# Minibinder substitutions against Cas2

The target was the bacterial CRISPR-associated endoribonuclease Cas2.

Target sequence: MKKWFIISYDIRNEKRLRKVAKLMEGYGQRIQYSVFRLHLNERGLEHLRWKLSKCTTAEDGLLITELCEKCISRLRMRNGENAWPDEPEKWIVL

Starting minibinder sequence: MSKVEEAIERVEELLEELDELIEEAEKAGMDVSRFKKNAKELKEQAQKAIDAAKRGEVDDSVLYFYVLLALIFIYHVRRRRKYLREHQ

In silico complex, binder last:
């Protein structure tokens, strides 16, 4: 069963940052900055966590939180499903 | 108080808390240059959303997007500061 997640990261090295960003783009949608929205089942989340562990170190920060249906609806899409900014003019690294 | 007014207050409270947290982390020796830059841009974007909400152009859901971003920034500043304290 798929659930909604927010994943955000604080990567301290530019090479690792690019690797993590590319990985995350394959799993979900960038909201803004180093913050992504993902729709994954348990296996998908565990697989992503494993891949992230291979390109991060202990000094890097990783936030993973599940969003409930109410939380998702409060973040209403601006024009239906894409009411979040379509894309920021620039991506900001945390 | 309306839903929009509550959301505006929440955004403003969290952005102020974020500024204080970044300043405290800097005084403690943490390199906050990227956090400062990103927090400044977040505040500028949030202010535009607040102004639009006051004009009735957006609802509280847009403001809670900025609540979420502020909370995420606060988390990362606190986490990194804790990591540095534990590994000095």
């Amino acid at each position: 069963m798929k659930k909604w997640f927010i994943i955000s990261y604080d990567i301290r090295n530019e090479k690792r940052l690019r690797k993590v960003a590319k990985l995350m783009e394959g799993y979900g949608q960038r909201i803004q900055y180093s913050v992504f929205r993902l729709h994954l089942n348990e296996r998908g989340l565990e697989h992503l966590r494993w891949k992230l562990s291979k390109c991060t170190t202990a000094e890097d920060g990783l936030l993973i939180t599940e969003l409930c249906e109410k939380c998702i609806s409060r973040l209403r899409m601006r024009n239906g499903e894409n009411a979040w900014p379509d894309e920021p003019e620039k991506w900001i690294v945390l | 108080m309306s839903k929009v007014e509550e959301a505006i207050e929440r955004v403003e409270e969290l952005l102020e808390e974020l500024d204080e947290l970044i300043e405290e982390a800097e005084k403690a020796g943490m390199d906050v240059s990227r956090f400062k830059k990103n927090a400044k841009e977040l505040k500028e974007q949030a202010q535009k959303a607040i102004d639009a909400a006051k004009r009735g152009e957006v609802d509280d859901s847009v403001l809670y997007f900025y609540v979420l971003l502020a909370l995420i920034f606060i988390y990362h500043v606190r986490r990194r500061r804790k990591y540095l304290r534990e590994h000095q």

All structures and effects on binding were computed, not measured, and reflect how a model judged each predicted interface.

## Contacts around target D10 and Y33

The first design introduced R34I into helix 2 of the starting binder, the initial template, and was predicted to be neutral. R34 had hydrogen-bonded to the backbone of target I11 while lying near the like-charged target R12. Isoleucine gave up both and rested against target Y33, and binder F35 gained contact with target D10. These gains and losses may have cancelled, and the template was retained.

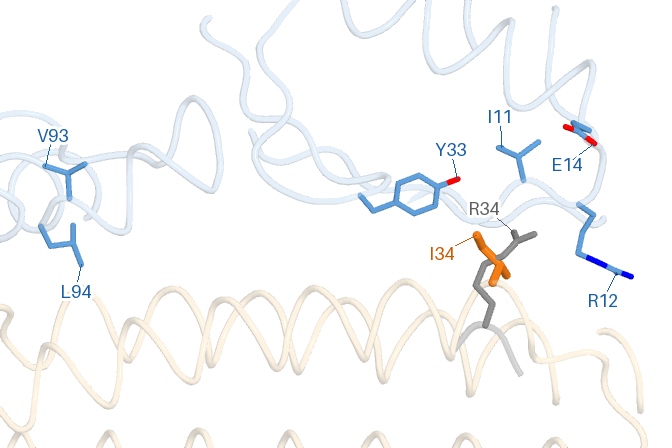
R34I near target I11, R12 and Y33, with the old side chain in gray, the new one in orange and target residues in blue. Only one of the repeated predictions is pictured each time, with dashes for its possible hydrogen bonds; the text counts only contacts that most of the models share.

H76Y, in helix 3, made predicted binding much weaker and was discarded. The histidine had hydrogen-bonded to target S8 and packed against target Y9, D10 and G61. Tyrosine kept these contacts and added hydrogen bonds to the backbone of target S8 and L63. However, the pose shifted, separating binder I72 from target V35 and binder R80 from target D10. The larger ring probably could not fit without displacing the helix.

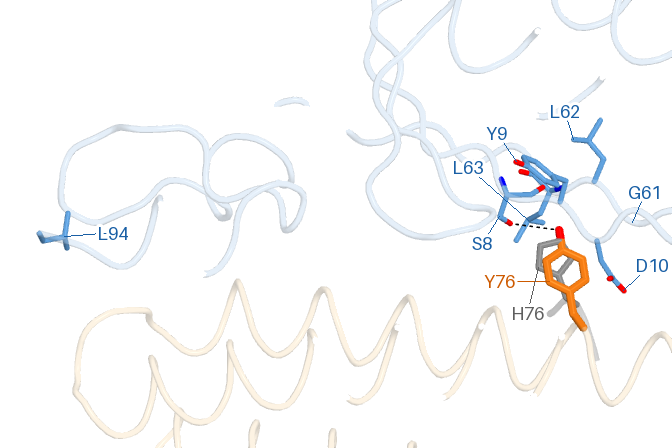
H76Y among target S8, Y9, D10, G61 and L63.

Combining N38E with Y75F left predicted binding about the same, and neither was kept. In helix 2, N38 had hydrogen-bonded to the backbone of target V93, whereas glutamate lay against target Y33. In helix 3, phenylalanine lost the hydrogen bond from Y75 to the backbone of target L62 but still packed against target L63. The ring therefore seemed more useful than its hydroxyl.

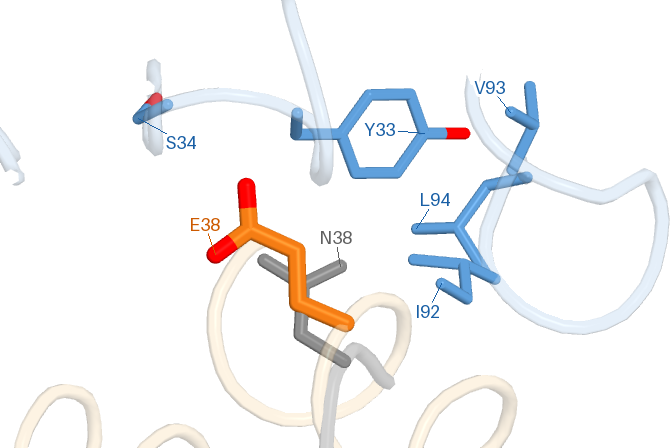
N38E beside target Y33, S34 and V93.

F35Y, in helix 2, was predicted to be neutral. Phenylalanine had only grazed target D10, while the added hydroxyl hydrogen-bonded to target D10 and R12. Binder R80 meanwhile moved its salt bridge from target D10 to target E59. The polar contacts appeared to be redistributed without net benefit, so the template stood.

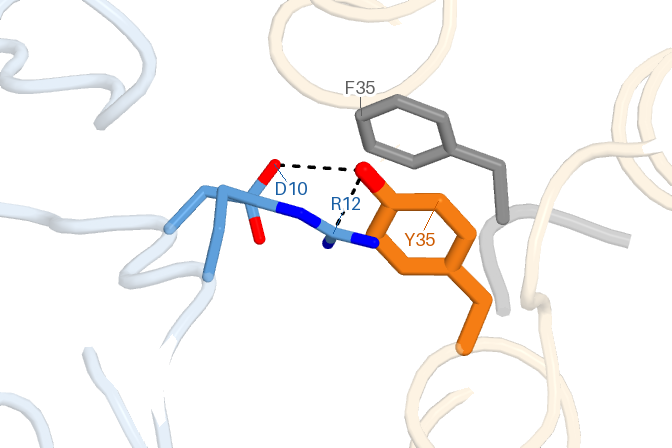
F35Y with target D10 and R12.

## Helix 3 and nearby position 35

A design carrying F35L and I72R was predicted to be strongly deleterious and was dropped. I72, in helix 3, had nestled against target V35 and L63, whereas binder F35 had made only marginal contact. The new complex could not be modelled reliably, so its contacts were unknown. Forcing a long, charged arginine onto a hydrophobic patch was a plausible cause, though this pair alone could not establish it.

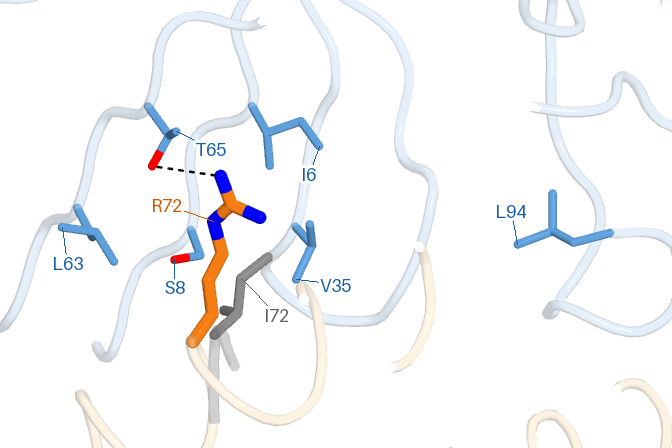
I72R near target I6, V35 and L63.

With D60W and H76R, both in helix 3, predicted binding was far weaker, and the template was unchanged. D60 had brushed target R74, and tryptophan found no consistent partner. Arginine at 76 still hydrogen-bonded to target S8 and reached the backbone of target Y33, but lost histidine's packing against target Y9, D10 and G61 as the pose moved. Together with H76Y, this suggested a site suited to a compact polar ring, although D60W may have contributed.

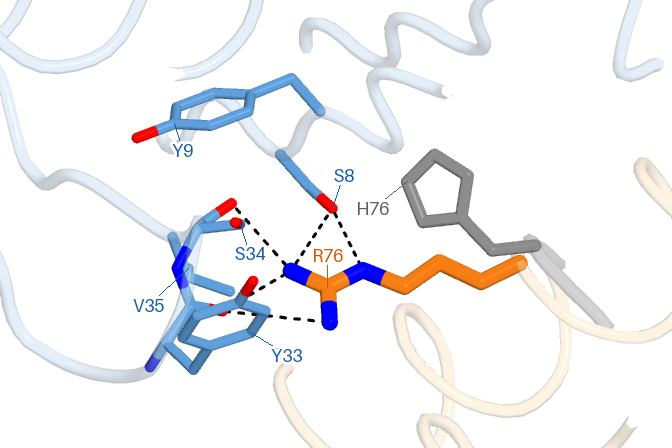
H76R near target S8, Y9 and Y33, with the old binder superimposed on the new pose.

The helix 3 pair F73E and Y83L was predicted to be deleterious and was set aside. F73 had packed against target L94, but glutamate made no lasting contact. Y83 had covered target A58 and E59, of which leucine retained only E59, and the binder shifted. Either lost ring could have mattered, as could the new charge at a hydrophobic contact.

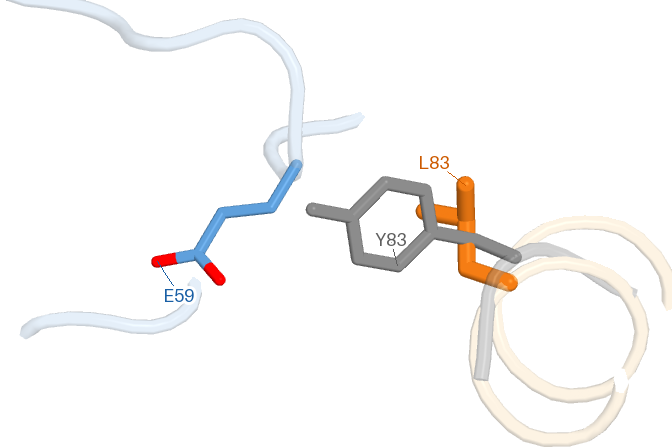
Y83L beside target E59, with the old binder superimposed on the new pose.

F35L on its own was predicted to be neutral and was not adopted. A glancing contact with target D10 became an equally faint one with target L94. Position 35 had now accepted both tyrosine and leucine, which pointed to I72R as the damaging member of the earlier pair.

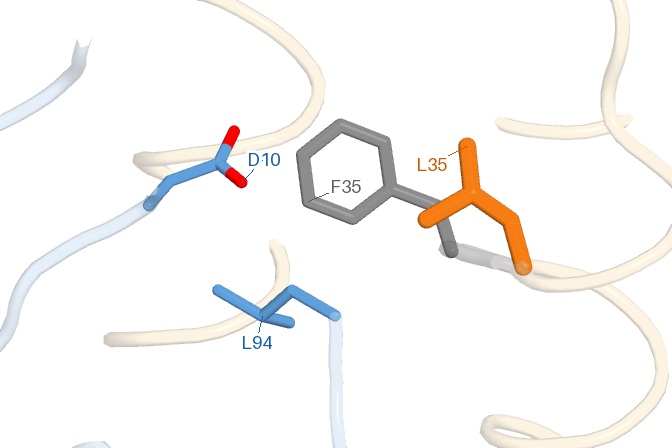
F35L with target D10 and L94.

Predicted binding was also essentially unchanged by Y83F, so the template stayed. Phenylalanine lay against the target's A58–E59 loop just as tyrosine had, suggesting that the hydroxyl contributed little.

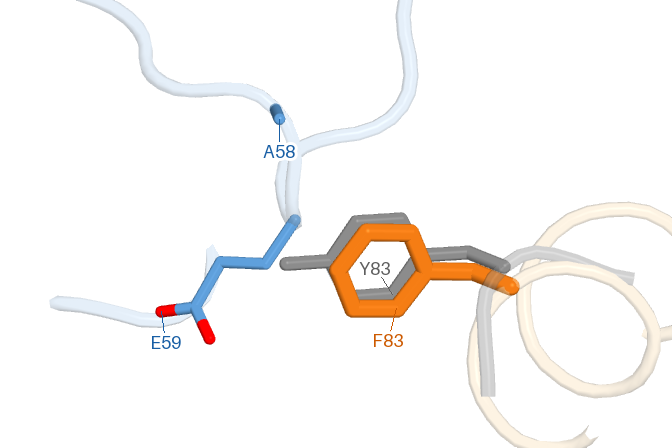
Y83F against target A58 and E59.

Y64L and L69K together, in helix 3, gave weaker predicted binding and were not retained. Y64 had packed against target R74, which leucine scarcely reached. Lysine preserved the contact of L69 with target Q32, but the pose changed and binder F65 left target I31. Reduced packing or a charge within the interface might have been responsible; the two were not separated.

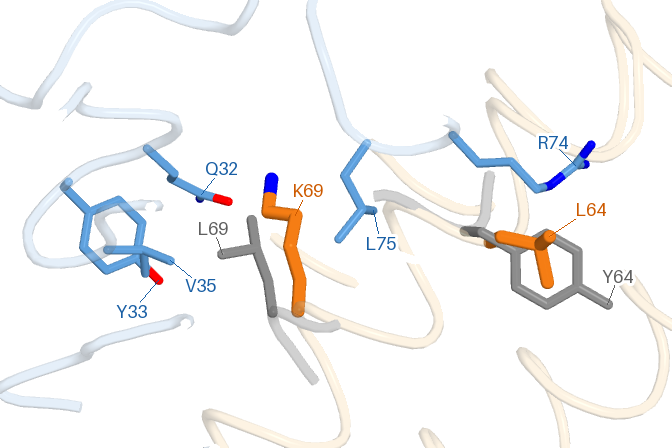
L69K and Y64L near target Q32, V35 and R74.

## The faces meeting target Q32 and L63

K48M with F73Y was predicted to be beneficial, and this design became the template. Neither lysine nor methionine at 48, in helix 2, touched the target consistently. At 73, packing against target L94 gave way to light contacts with target Q32, Y33 and V35. The binder settled into a different pose, with its R34 no longer close to the like-charged target R12. These contacts did not clearly explain the gain, and neither substitution could be credited alone.

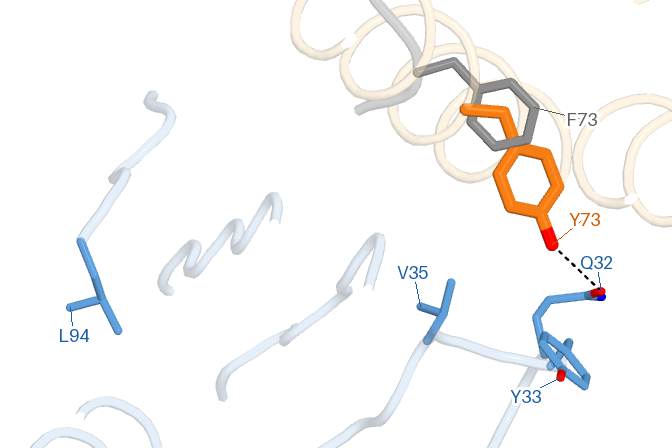
F73Y among target Q32, Y33, V35 and L94.

On this template, Y75Q and R79E in helix 3 weakened predicted binding and were discarded. Y75 had packed against target L63 and V93, while glutamine touched target L63 and W91. R79 had formed a salt bridge with target D10, hydrogen-bonded to the backbone of target E59 and lain against target G61. Glutamate lost all of these, touching target V93 instead, and the shifted pose took binder I72 off target L63. Reversing the charge beside acidic target residues was a likely cost, though losing the ring at 75 may also have mattered.

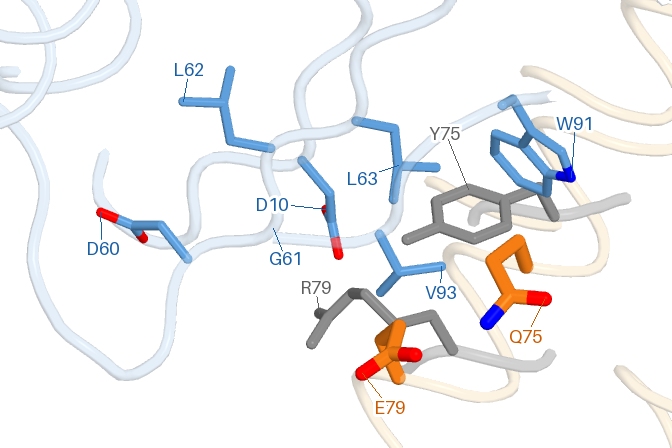
R79E and Y75Q near target D10, G61, L63 and W91.

The combination of Y64H and L69I was predicted to be neutral, leaving the template in place. Y64 had by then been packing against target W84 and P85, whereas histidine only skimmed target R74, L75 and L94. Isoleucine kept the contact with target Q32 and added target V35 in an altered pose. Compared with Y64L and L69K, this hinted that a ring at 64, an uncharged side chain at 69, or both were preferable.

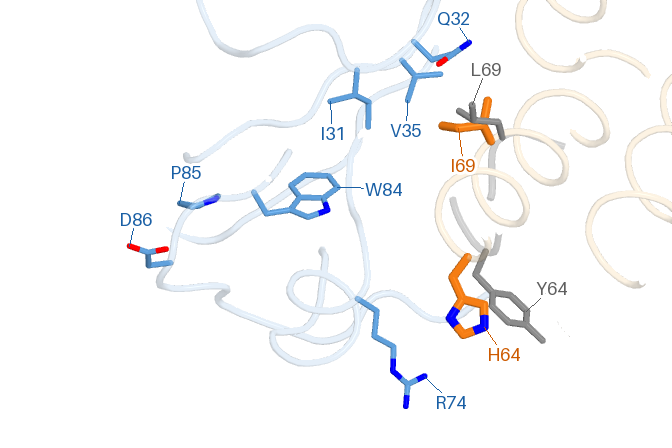
L69I and Y64H near target Q32, V35, R74 and W84.

Q45T, in helix 2, made predicted binding stronger and was carried into the template. Both glutamine and threonine hydrogen-bonded to target Q32, but the pose changed. Binder K37 replaced binder R34 against target Y33, while binder E41 gained packing against target Q32 and a hydrogen bond to the backbone of target Y33. The shorter side chain may have let helix 2 sit closer while preserving its polar link.

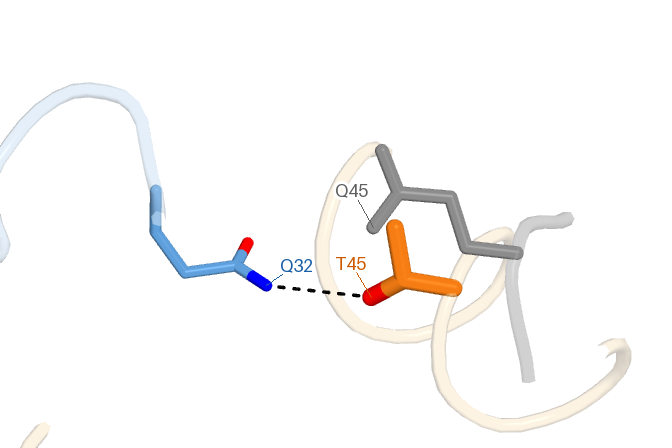
Q45T with target Q32.

## The flanks of the interface

R34E together with S61E was predicted to be deleterious, and neither was kept. In this template, R34 had formed a salt bridge with target E14 and packed against target L17; glutamate lost the bridge and only brushed L17. S61, in helix 3, had hydrogen-bonded to the backbone of target R74 and touched target L75, contacts that glutamate did not maintain. The pose moved, and binder E41 lost its hold on target Q32 and Y33. Repulsion from target E14 or crowding at binder position 61 could have been responsible. The neutral R34I result had come in an earlier pose without this salt bridge.

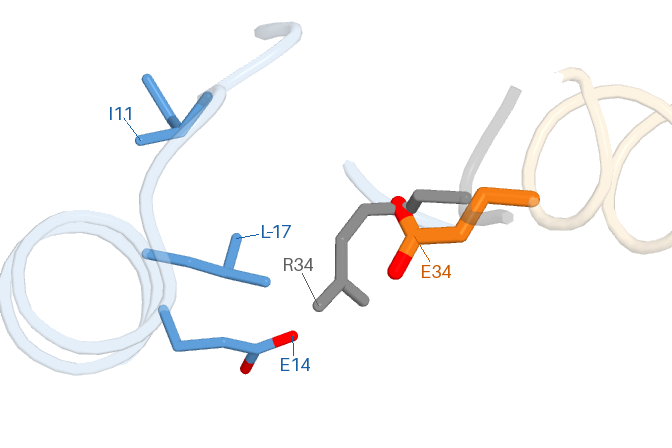
R34E near target I11, E14 and L17.

Predicted binding was weaker with F65L and R79A in helix 3, so the template was retained. F65 had packed against target I6 and I31, and R79 had engaged target D10, E59 and G61. Neither smaller replacement held a contact, and binder S61 lost its hydrogen bond to target R74 as the binder shifted. Both sites probably needed the reach of the original side chains, though their separate contributions were unresolved.

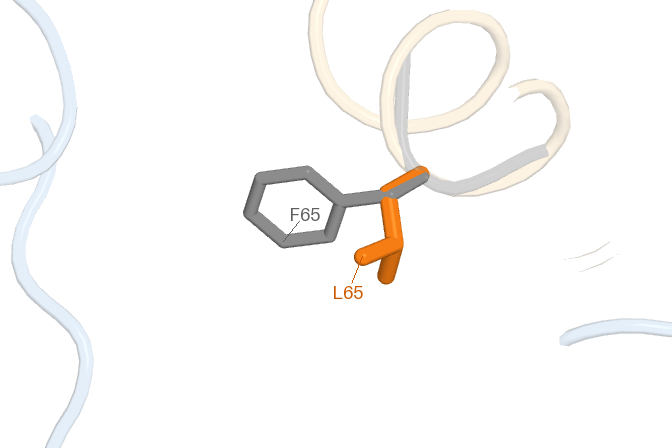
F65L with the old binder superimposed on the new pose and no target residue close enough to be drawn.

## What the predictions favored against Cas2

The best design carried Q45T, K48M and F73Y. Its interface was modelled with confidence, and its predicted binding was much stronger than that of the start.

Best sequence: MSKVEEAIERVEELLEELDELIEEAEKAGMDVSRFKKNAKELKETAQMAIDAAKRGEVDDSVLYFYVLLALIYIYHVRRRRKYLREHQ

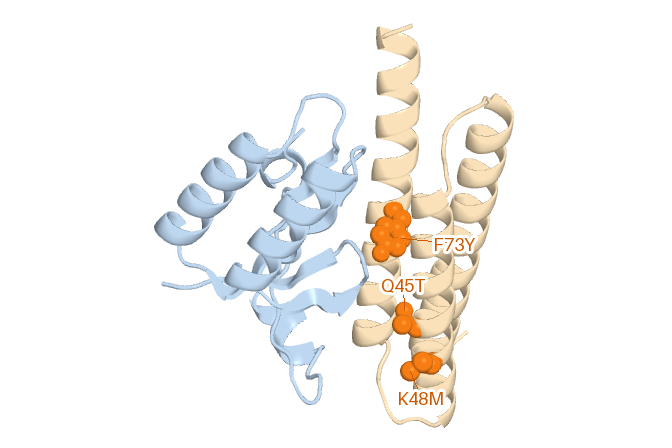
The final complex, with the target in pale blue, the binder in pale orange and side chains differing from the start as orange spheres.

The predictions favored an interface carried by binder helix 3, with compact, polar H76 at target S8 and hydrophobic I72 against target L63. Paired substitutions gave more tentative support to aromatic F65 over target I6 and I31, an uncharged aliphatic residue at 69, aromatic rings at 73, 75 and 83, and positive R79 beside target D10. Y73 and M48 were supported only as a pair.

On helix 2, the predictions favored short, polar T45 at target Q32, with binder K37 and E41 against target Y33 and binder R34 paired with target E14. Position 35 and the hydroxyls at 75 and 83 appeared permissive in the starting template.

They argued against larger side chains at 76 and charge at 72. Less certainly, they disfavored charge at 69 or 73, glutamate at 34 or 61, and loss of the arginine at 79. Extra hydrogen bonds were not enough by themselves, and seemed useful only when the surrounding helix remained well seated.